Editing a nanobody against a Fluviicola DUF3606 domain-containing protein

Target, the DUF3606 domain-containing protein from Fluviicola: MIHDQINKPRVDIHSKTNISYWSSELKCSEEELLYCISKVGSSVIAIESYLHMNKSLLQVWSTRNIAI

Starting nanobody binder, numbered sequentially rather than by an antibody scheme: QVQLVESGGGSVQAGGSLRLSCVASGDTFSVDGWGWFRQAPGKEREGVAALIQLFSSTYYADSVKGRFTVSLDNAKNTVYLQMNSLKPEDTALYYCAAIRIIVGDSRPGSIHIYWGQGTQVTVSA

This is the structural model for those sequences.
């Protein structure tokens, strides 16, 4: 998978090396990475967005403007 | 679709305790976080407590820290808010919220919130 379709790399859940690589690149634990995959699939773009949105919930909580 | 039903509200004297429950049904797998919000008469709805499943993290408004505790029982699809040392200013309609994160190839991602109908908490001096 040399290019991964440029814009759509995927995590290989059957490769310990691939899991270790992507957890390091995405700055999360391997357990967190596997959880993300269970929620949004193995697309790295989707996983990165999911991680970002979860971290954003932490910041948005301090505001009163969540209702929309 | 996620449906939320709150219970456990009521009247209590200042210093008392209440435990709110929120039973979730429907597509609960899609839920990424849970929250409690409240709205007093004439005021804006405000966040009280939240739980983010990915990080197993909880968050509280400054006004309730040390007094309120949010928790989740995944097996029962039920989120709780334990409210201790209640004050008259805690009087409000309390809403349970289920938070779904929506992601894909498009940026940025988005959040959808499912709301319960609310349960009244009244704290008298």
């Amino acid at each position: 998978m040399i290019h991964d379709q440029i814009n759509k790399p995927r995590v290989d859940i059957h490769s310990k090396t691939n899991i270790s690589y992507w957890s390091s690149e995405l700055k999360c634990s391997e357990e967190e990475l596997l959880y993300c995959i269970s929620k949004v699939g193995s697309s790295v773009i989707a996983i990165e967005s999911y991680l970002h949105m979860n971290k954003s919930l932490l910041q948005v909580w301090s505001t009163r403007n969540i209702a929309i | 679709q996620v449906q939320l039903v709150e219970s456990g509200g009521g009247s209590v004297q200042a210093g008392g305790s209440l435990r709110l429950s929120c039973v979730a049904s429907g597509d609960t797998f899609s839920v990424d976080g849970w929250g409690w919000f409240r709205q007093a008469p004439g005021k804006e709805r405000e966040g009280v407590a939240a739980l983010i499943q990915l990080f197993s993290s909880t968050y509280y408004a400054d006004s309730v820290k040390g007094r309120f505790t949010v928790s989740l029982d995944n097996a029962k699809n039920t989120v709780y808010l334990q409210m201790n040392s209640l004050k008259p200013e805690d009087t409000a309609l309390y809403y349970c919220a289920a938070i779904r994160i929506i992601v894909g190839d498009s940026r940025p991602g988005s959040i959808h919130i499912y709301w319960g109908q609310g349960t009244q908490v009244t704290v008298s001096a």

All structures and binding outcomes here are computed predictions, not measurements.

1. Problem: Binder Asp32 in CDR1 forms a salt bridge with target Lys39, and both hydrogen-bonds to and rests against target Tyr50. Binder Gly109 in CDR3 grazes target Met53. Is predicted binding tighter, looser or the same with D32F+G109Y? Solution: Far looser, so the starting design remains the baseline. No reliable bound arrangement emerges. Phenylalanine cannot make aspartate's polar bonds, but either edit could be responsible.

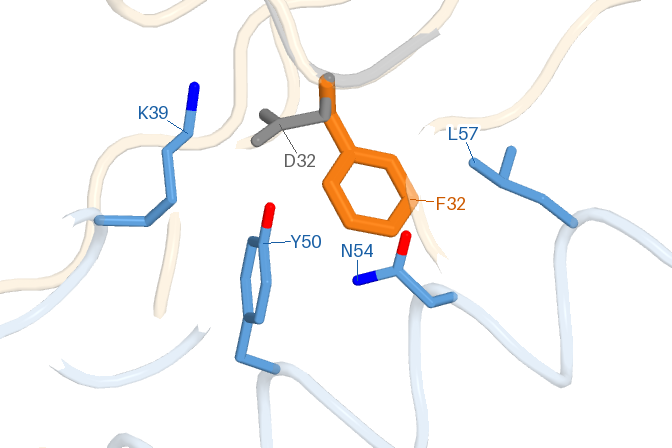
D32F overlaid on the baseline pose near target Lys39 and Tyr50, with the old side chain gray, the new one orange and target residues blue. Each close-up shows one of several predicted models, with close polar atoms joined by dashes; the text goes by what most predictions agree on, which may be fewer bonds.

2. Problem: Binder Gln53 in CDR2 lightly touches target Tyr35. Does Q53V hurt predicted binding? Solution: No, it is essentially unchanged, and the edit is not kept. Valine brushes the same tyrosine, suggesting that little depends on this side chain, although binder Val31 loses its backbone hydrogen bond to target Lys39.

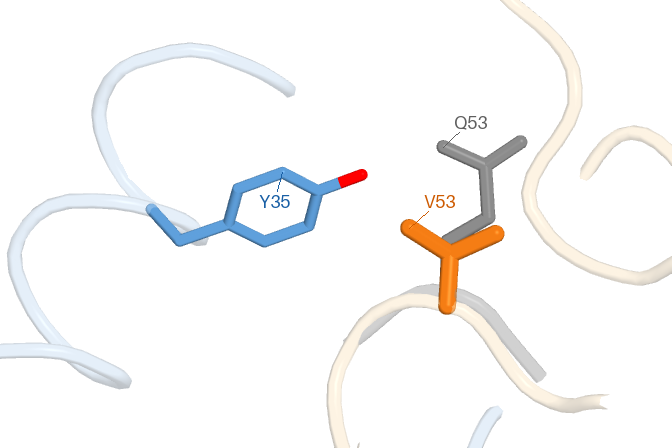
Q53V beside target Tyr35.

3. Problem: Binder Asp32 bonds with target Lys39 and Tyr50. What happens to binding with D32N? Solution: It is predicted to deteriorate, and the baseline stands. Asparagine keeps the Tyr50 contacts, but the salt bridge disappears, as does binder Val31's backbone bond to Lys39. Since the side chain's size hardly changes, the missing negative charge is the likely cause.

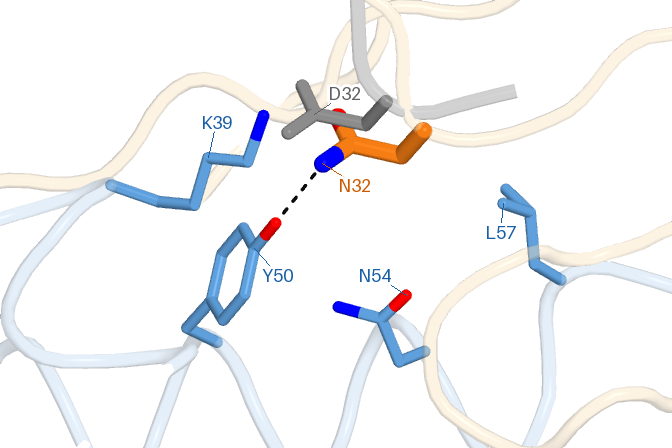
D32N with target Lys39, Tyr50, Asn54 and Leu57.

4. Problem: Binder Gly33 in CDR1 has no consistent target contact. What is the expected outcome of G33A? Solution: Improved binding is predicted, and this becomes the baseline. Alanine just reaches target Leu57. Its methyl group may fill a small gap or steady the loop, since alanine allows fewer backbone shapes than glycine.

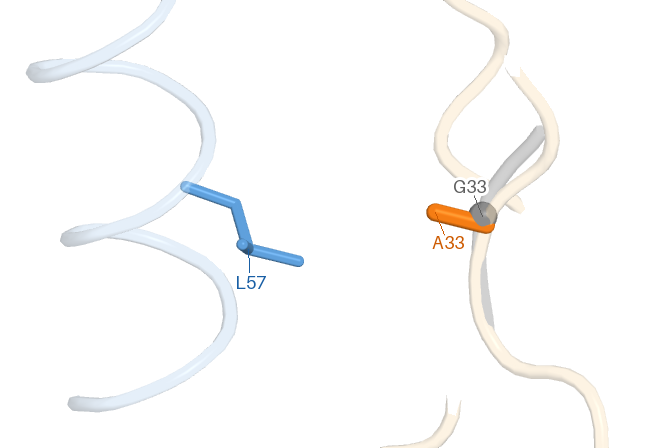
G33A beside target Leu57.

5. Problem: In CDR3, binder Ile101 lies against target Tyr50, Met53, Asn54 and Leu57, while binder Arg107 forms a salt bridge with target Glu48. Is I101Y+R107Y tolerated without loss of predicted affinity? Solution: No, much is lost, and both edits are dropped. Tyr101 keeps those neighbors and hydrogen-bonds to Asn54; Tyr107 trades the salt bridge for contact with target Ser49 and His52. Binder Phe55 and Ile111 lose packing against target Lys55 and Leu57, respectively. Added bulk may disturb the fit, though neither edit is isolated.

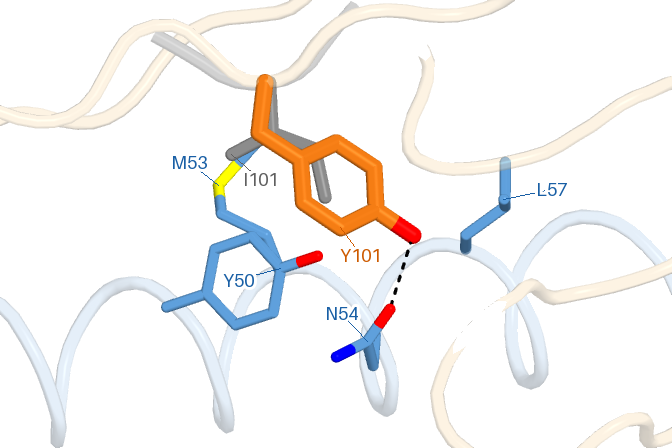
I101Y among target Tyr50, Met53, Asn54 and Leu57.

6. Problem: Binder Arg107 pairs with target Glu48. What is the predicted verdict on R107T: tighter, looser or the same? Solution: About the same, so arginine stays. Threonine makes no lasting target contact. The salt bridge therefore seems dispensable, and its loss alone is unlikely to explain round 5.

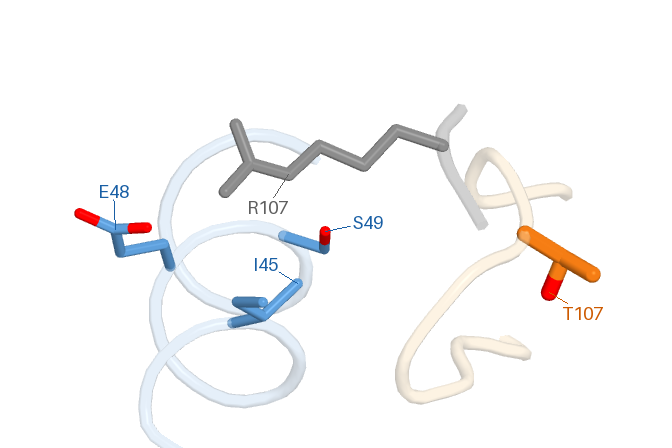
R107T near target Ile45, Glu48 and Ser49.

7. Problem: Binder Ser30 in CDR1 skims target Lys39, and binder Val103 in CDR3 sits against target Val40, Ser49 and Tyr50. Does S30N+V103P hurt predicted binding? Solution: Yes, and neither edit is kept. Asn30 still skims the lysine. Pro103 swaps packing against Ser49 for target Ala46, while binder Gly104 gains a backbone hydrogen bond to Ser49. Proline may constrain the loop unfavorably, but the contacts do not settle the cause.

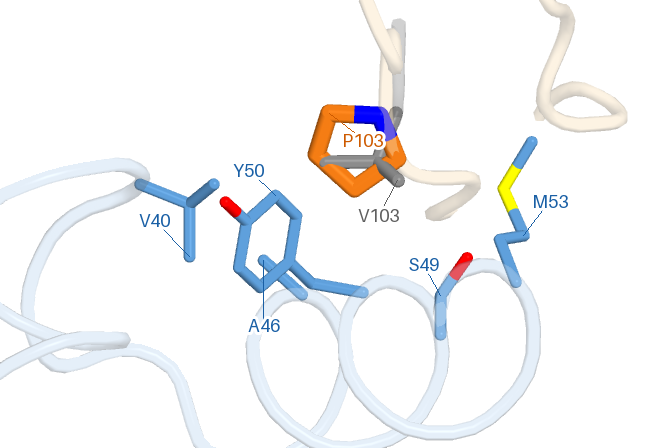
V103P among target Val40, Ala46, Ser49 and Tyr50.

8. Problem: Binder Arg107 pairs with target Glu48, and binder Ser110, also in CDR3, grazes target Met53. What happens to binding with R107I+S110T? Solution: It is predicted to stay level, and the baseline holds. Ile107 only brushes target Ile45 and Ser49, while Thr110 still grazes Met53. Again the salt bridge appears to contribute little.

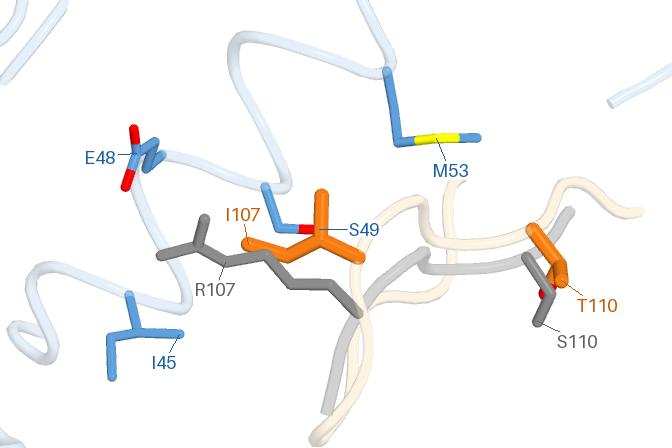
R107I+S110T with target Ile45, Glu48, Ser49 and Met53.

9. Problem: Binder Ser110 has only marginal contact with target Met53. What is the expected outcome of S110T alone? Solution: Unchanged binding is predicted, so serine stays. Threonine makes the same light contact, and its extra methyl apparently adds nothing. This also argues against two opposing effects cancelling in round 8.

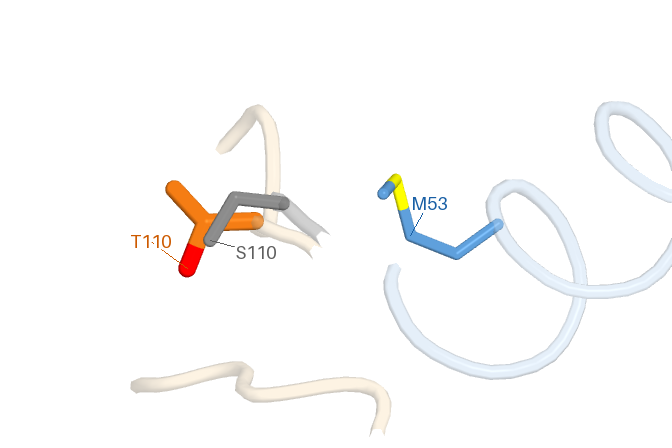
S110T beside target Met53.

10. Problem: Binder Leu54 in CDR2 nestles against target Glu32, Tyr35, Cys36 and Asn54. Is L54F tolerated without loss of predicted affinity? Solution: Yes, with essentially no change, and it is not adopted. The ring keeps those contacts and reaches target Leu51. Binder Ile99 gains packing against target Trp61, while binder Ile111 loses it against target Leu57. This helical patch seems to accept a larger hydrophobic group without rewarding it.

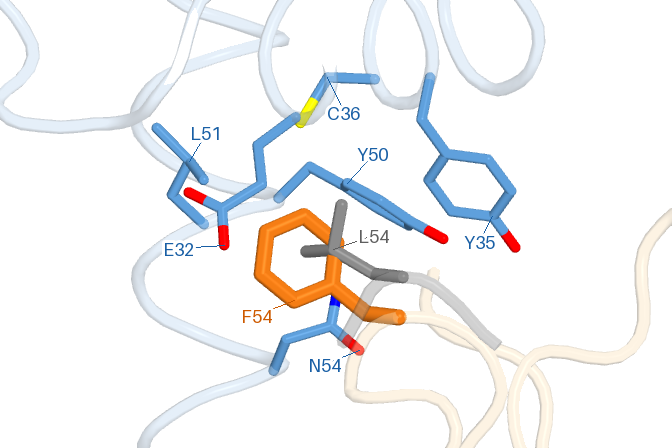
L54F among target Glu32, Tyr35, Cys36, Leu51 and Asn54.

11. Problem: Binder Val31 in CDR1 makes a backbone hydrogen bond to target Lys39; binder His112 in CDR3 has no stable target contact. Is predicted binding tighter, looser or the same with V31I+H112K? Solution: Tighter, and both edits join the baseline. Ile31 keeps the bond, and Lys112 finds no steady partner. Elsewhere, binder Ala33 and Ile52 gain packing against target Trp61 as binder Phe37 loses it. Binder Tyr59 exchanges target Leu58 for Ser62, and binder Ile99 loses target Leu57. The interface may settle more snugly, but neither edit can be credited alone.

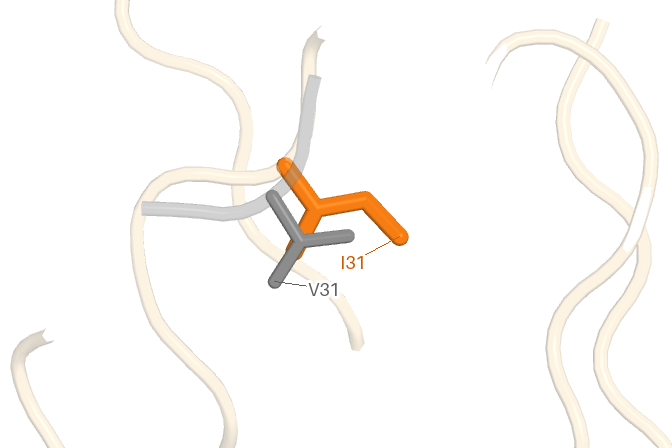
V31I, with no target residue near enough to draw.

12. Problem: Binder Ile31 has a backbone hydrogen bond to target Lys39. Does I31M hurt predicted binding? Solution: Yes, severely, so isoleucine stays. Methionine merely grazes Lys39. Binder Phe29 loses both its backbone bond and its packing with that lysine, although binder Ser30 gains a backbone bond to it. Valine and isoleucine branch close to the backbone and may support a loop shape that flexible methionine does not.

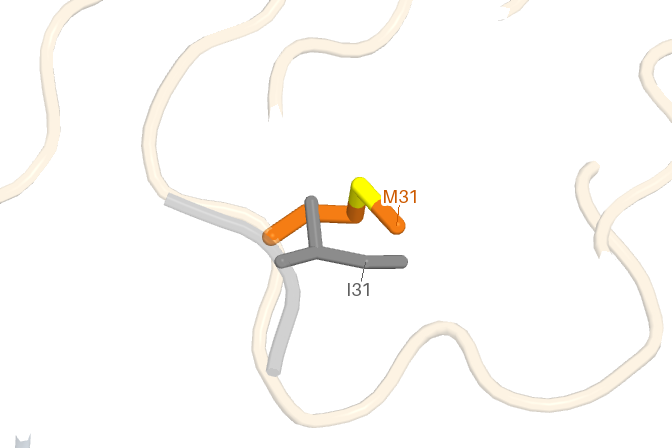
I31M, with no target residue within drawing range.

13. Problem: Binder Asp32 engages target Lys39 and Tyr50. What happens to binding with D32R? Solution: It is predicted to deteriorate sharply, and the edit is discarded. The binder cannot be placed with confidence, so its new contacts are unknown. A long, positive side chain would plausibly repel the lysine that aspartate attracts.

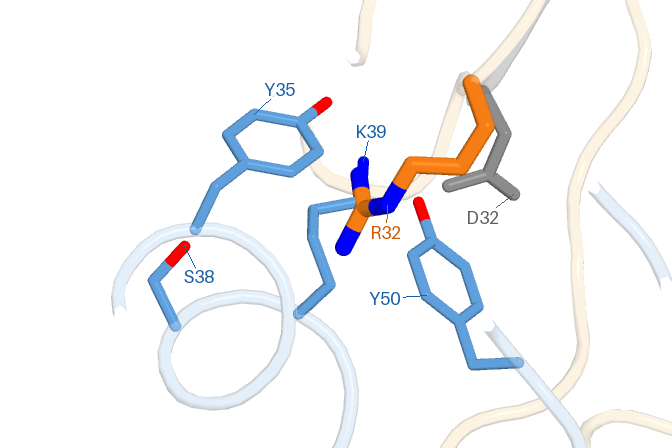
D32R overlaid on the baseline pose near target Tyr35, Ser38, Lys39 and Tyr50.

14. Problem: Binder Gly109 lightly touches target Met53. What is the expected outcome of G109A? Solution: Unchanged binding is predicted, and glycine stays. Alanine rests against target Ser49 and Met53, so there seems to be room for a methyl group, but added contact need not bring a gain.

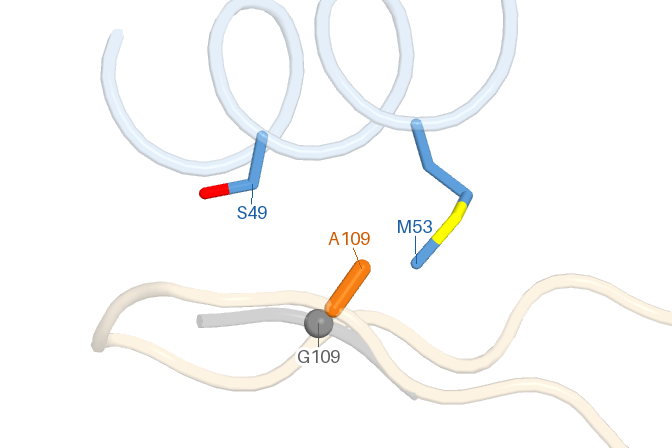
G109A beside target Ser49 and Met53.

15. Problem: Binder Asp32 bonds with target Lys39 and Tyr50, and binder Leu51 in CDR2 brushes target Trp61. Is D32I+L51D tolerated without loss of predicted affinity? Solution: No, the loss is large, and the baseline stands. Ile32 lies against target Tyr50 and Leu57 without polar bonds, and Asp51 has no consistent target contact. The binder shifts: its Glu46 gains a salt bridge with target Arg64, while its Phe29 and Leu54 lose packing against target Lys39 and Glu32, respectively. Losing Asp32's charge probably contributes, as in round 3, and a charge at binder position 51 may add harm.

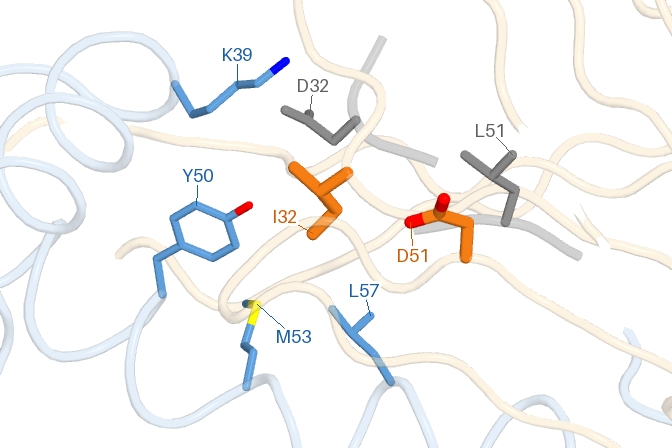
D32I+L51D with target Lys39, Tyr50, Met53 and Leu57.

16. Problem: Binder Ile52 in CDR2 presses against target Leu57, Leu58 and Trp61. What is the predicted verdict on I52V: tighter, looser or the same? Solution: Looser, so isoleucine stays. Valine contacts target Asn54 and Leu58 but gives up Leu57 and Trp61, and binder Ala33 also loses packing against that tryptophan. One carbon shorter, valine probably underfills this hydrophobic patch.

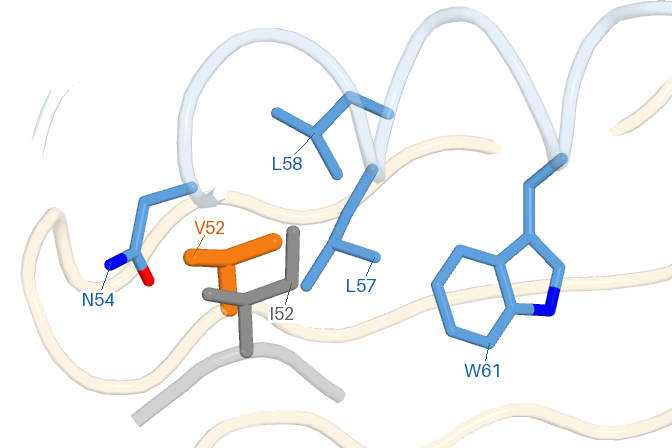
I52V among target Asn54, Leu57, Leu58 and Trp61.

The best design carries G33A+V31I+H112K, has a confidently modelled interface, and is predicted to bind far better than the start: QVQLVESGGGSVQAGGSLRLSCVASGDTFSIDAWGWFRQAPGKEREGVAALIQLFSSTYYADSVKGRFTVSLDNAKNTVYLQMNSLKPEDTALYYCAAIRIIVGDSRPGSIKIYWGQGTQVTVSA

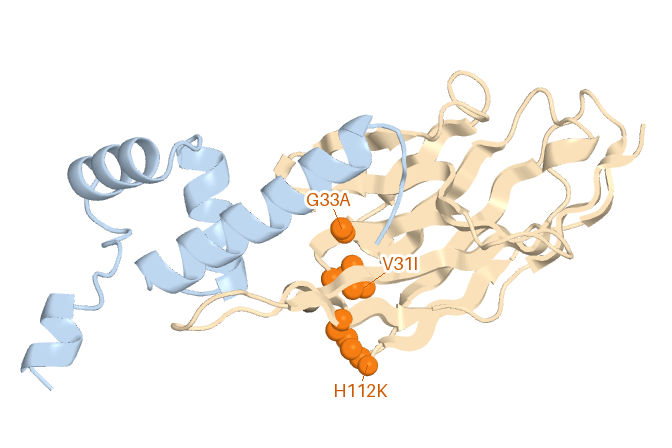
The final complex, with the target pale blue, the binder pale orange and side chains changed from the start as orange spheres.

Against this target, the predictions favor a short, negative side chain at binder position 32, meeting target Lys39 and Tyr50. Around it they favor alanine at 33 and a beta-branched residue at 31, best seen as isoleucine together with Lys112. Binder Phe29 and Ile31 then hold target Lys39 through backbone hydrogen bonds.

Much of the remaining interface is hydrophobic. Binder Ile52 covers target Leu57, Leu58 and Trp61, binder Leu54 and Phe55 lie against the target's helices, and binder Ile101 and Val103 both meet target Tyr50. Binder position 54 accepts phenylalanine too, and 53, 107, 109 and 110 accept some substitutions without benefit. The final model also has salt bridges from binder Asp62 and Asp105 to target Arg64 and Lys8, respectively, though no round tests them.

The predictions disfavor removing or reversing the binder's charge at 32, placing methionine at 31 and shortening Ile52. They also disfavor I101Y+R107Y and S30N+V103P, each judged only as a pair.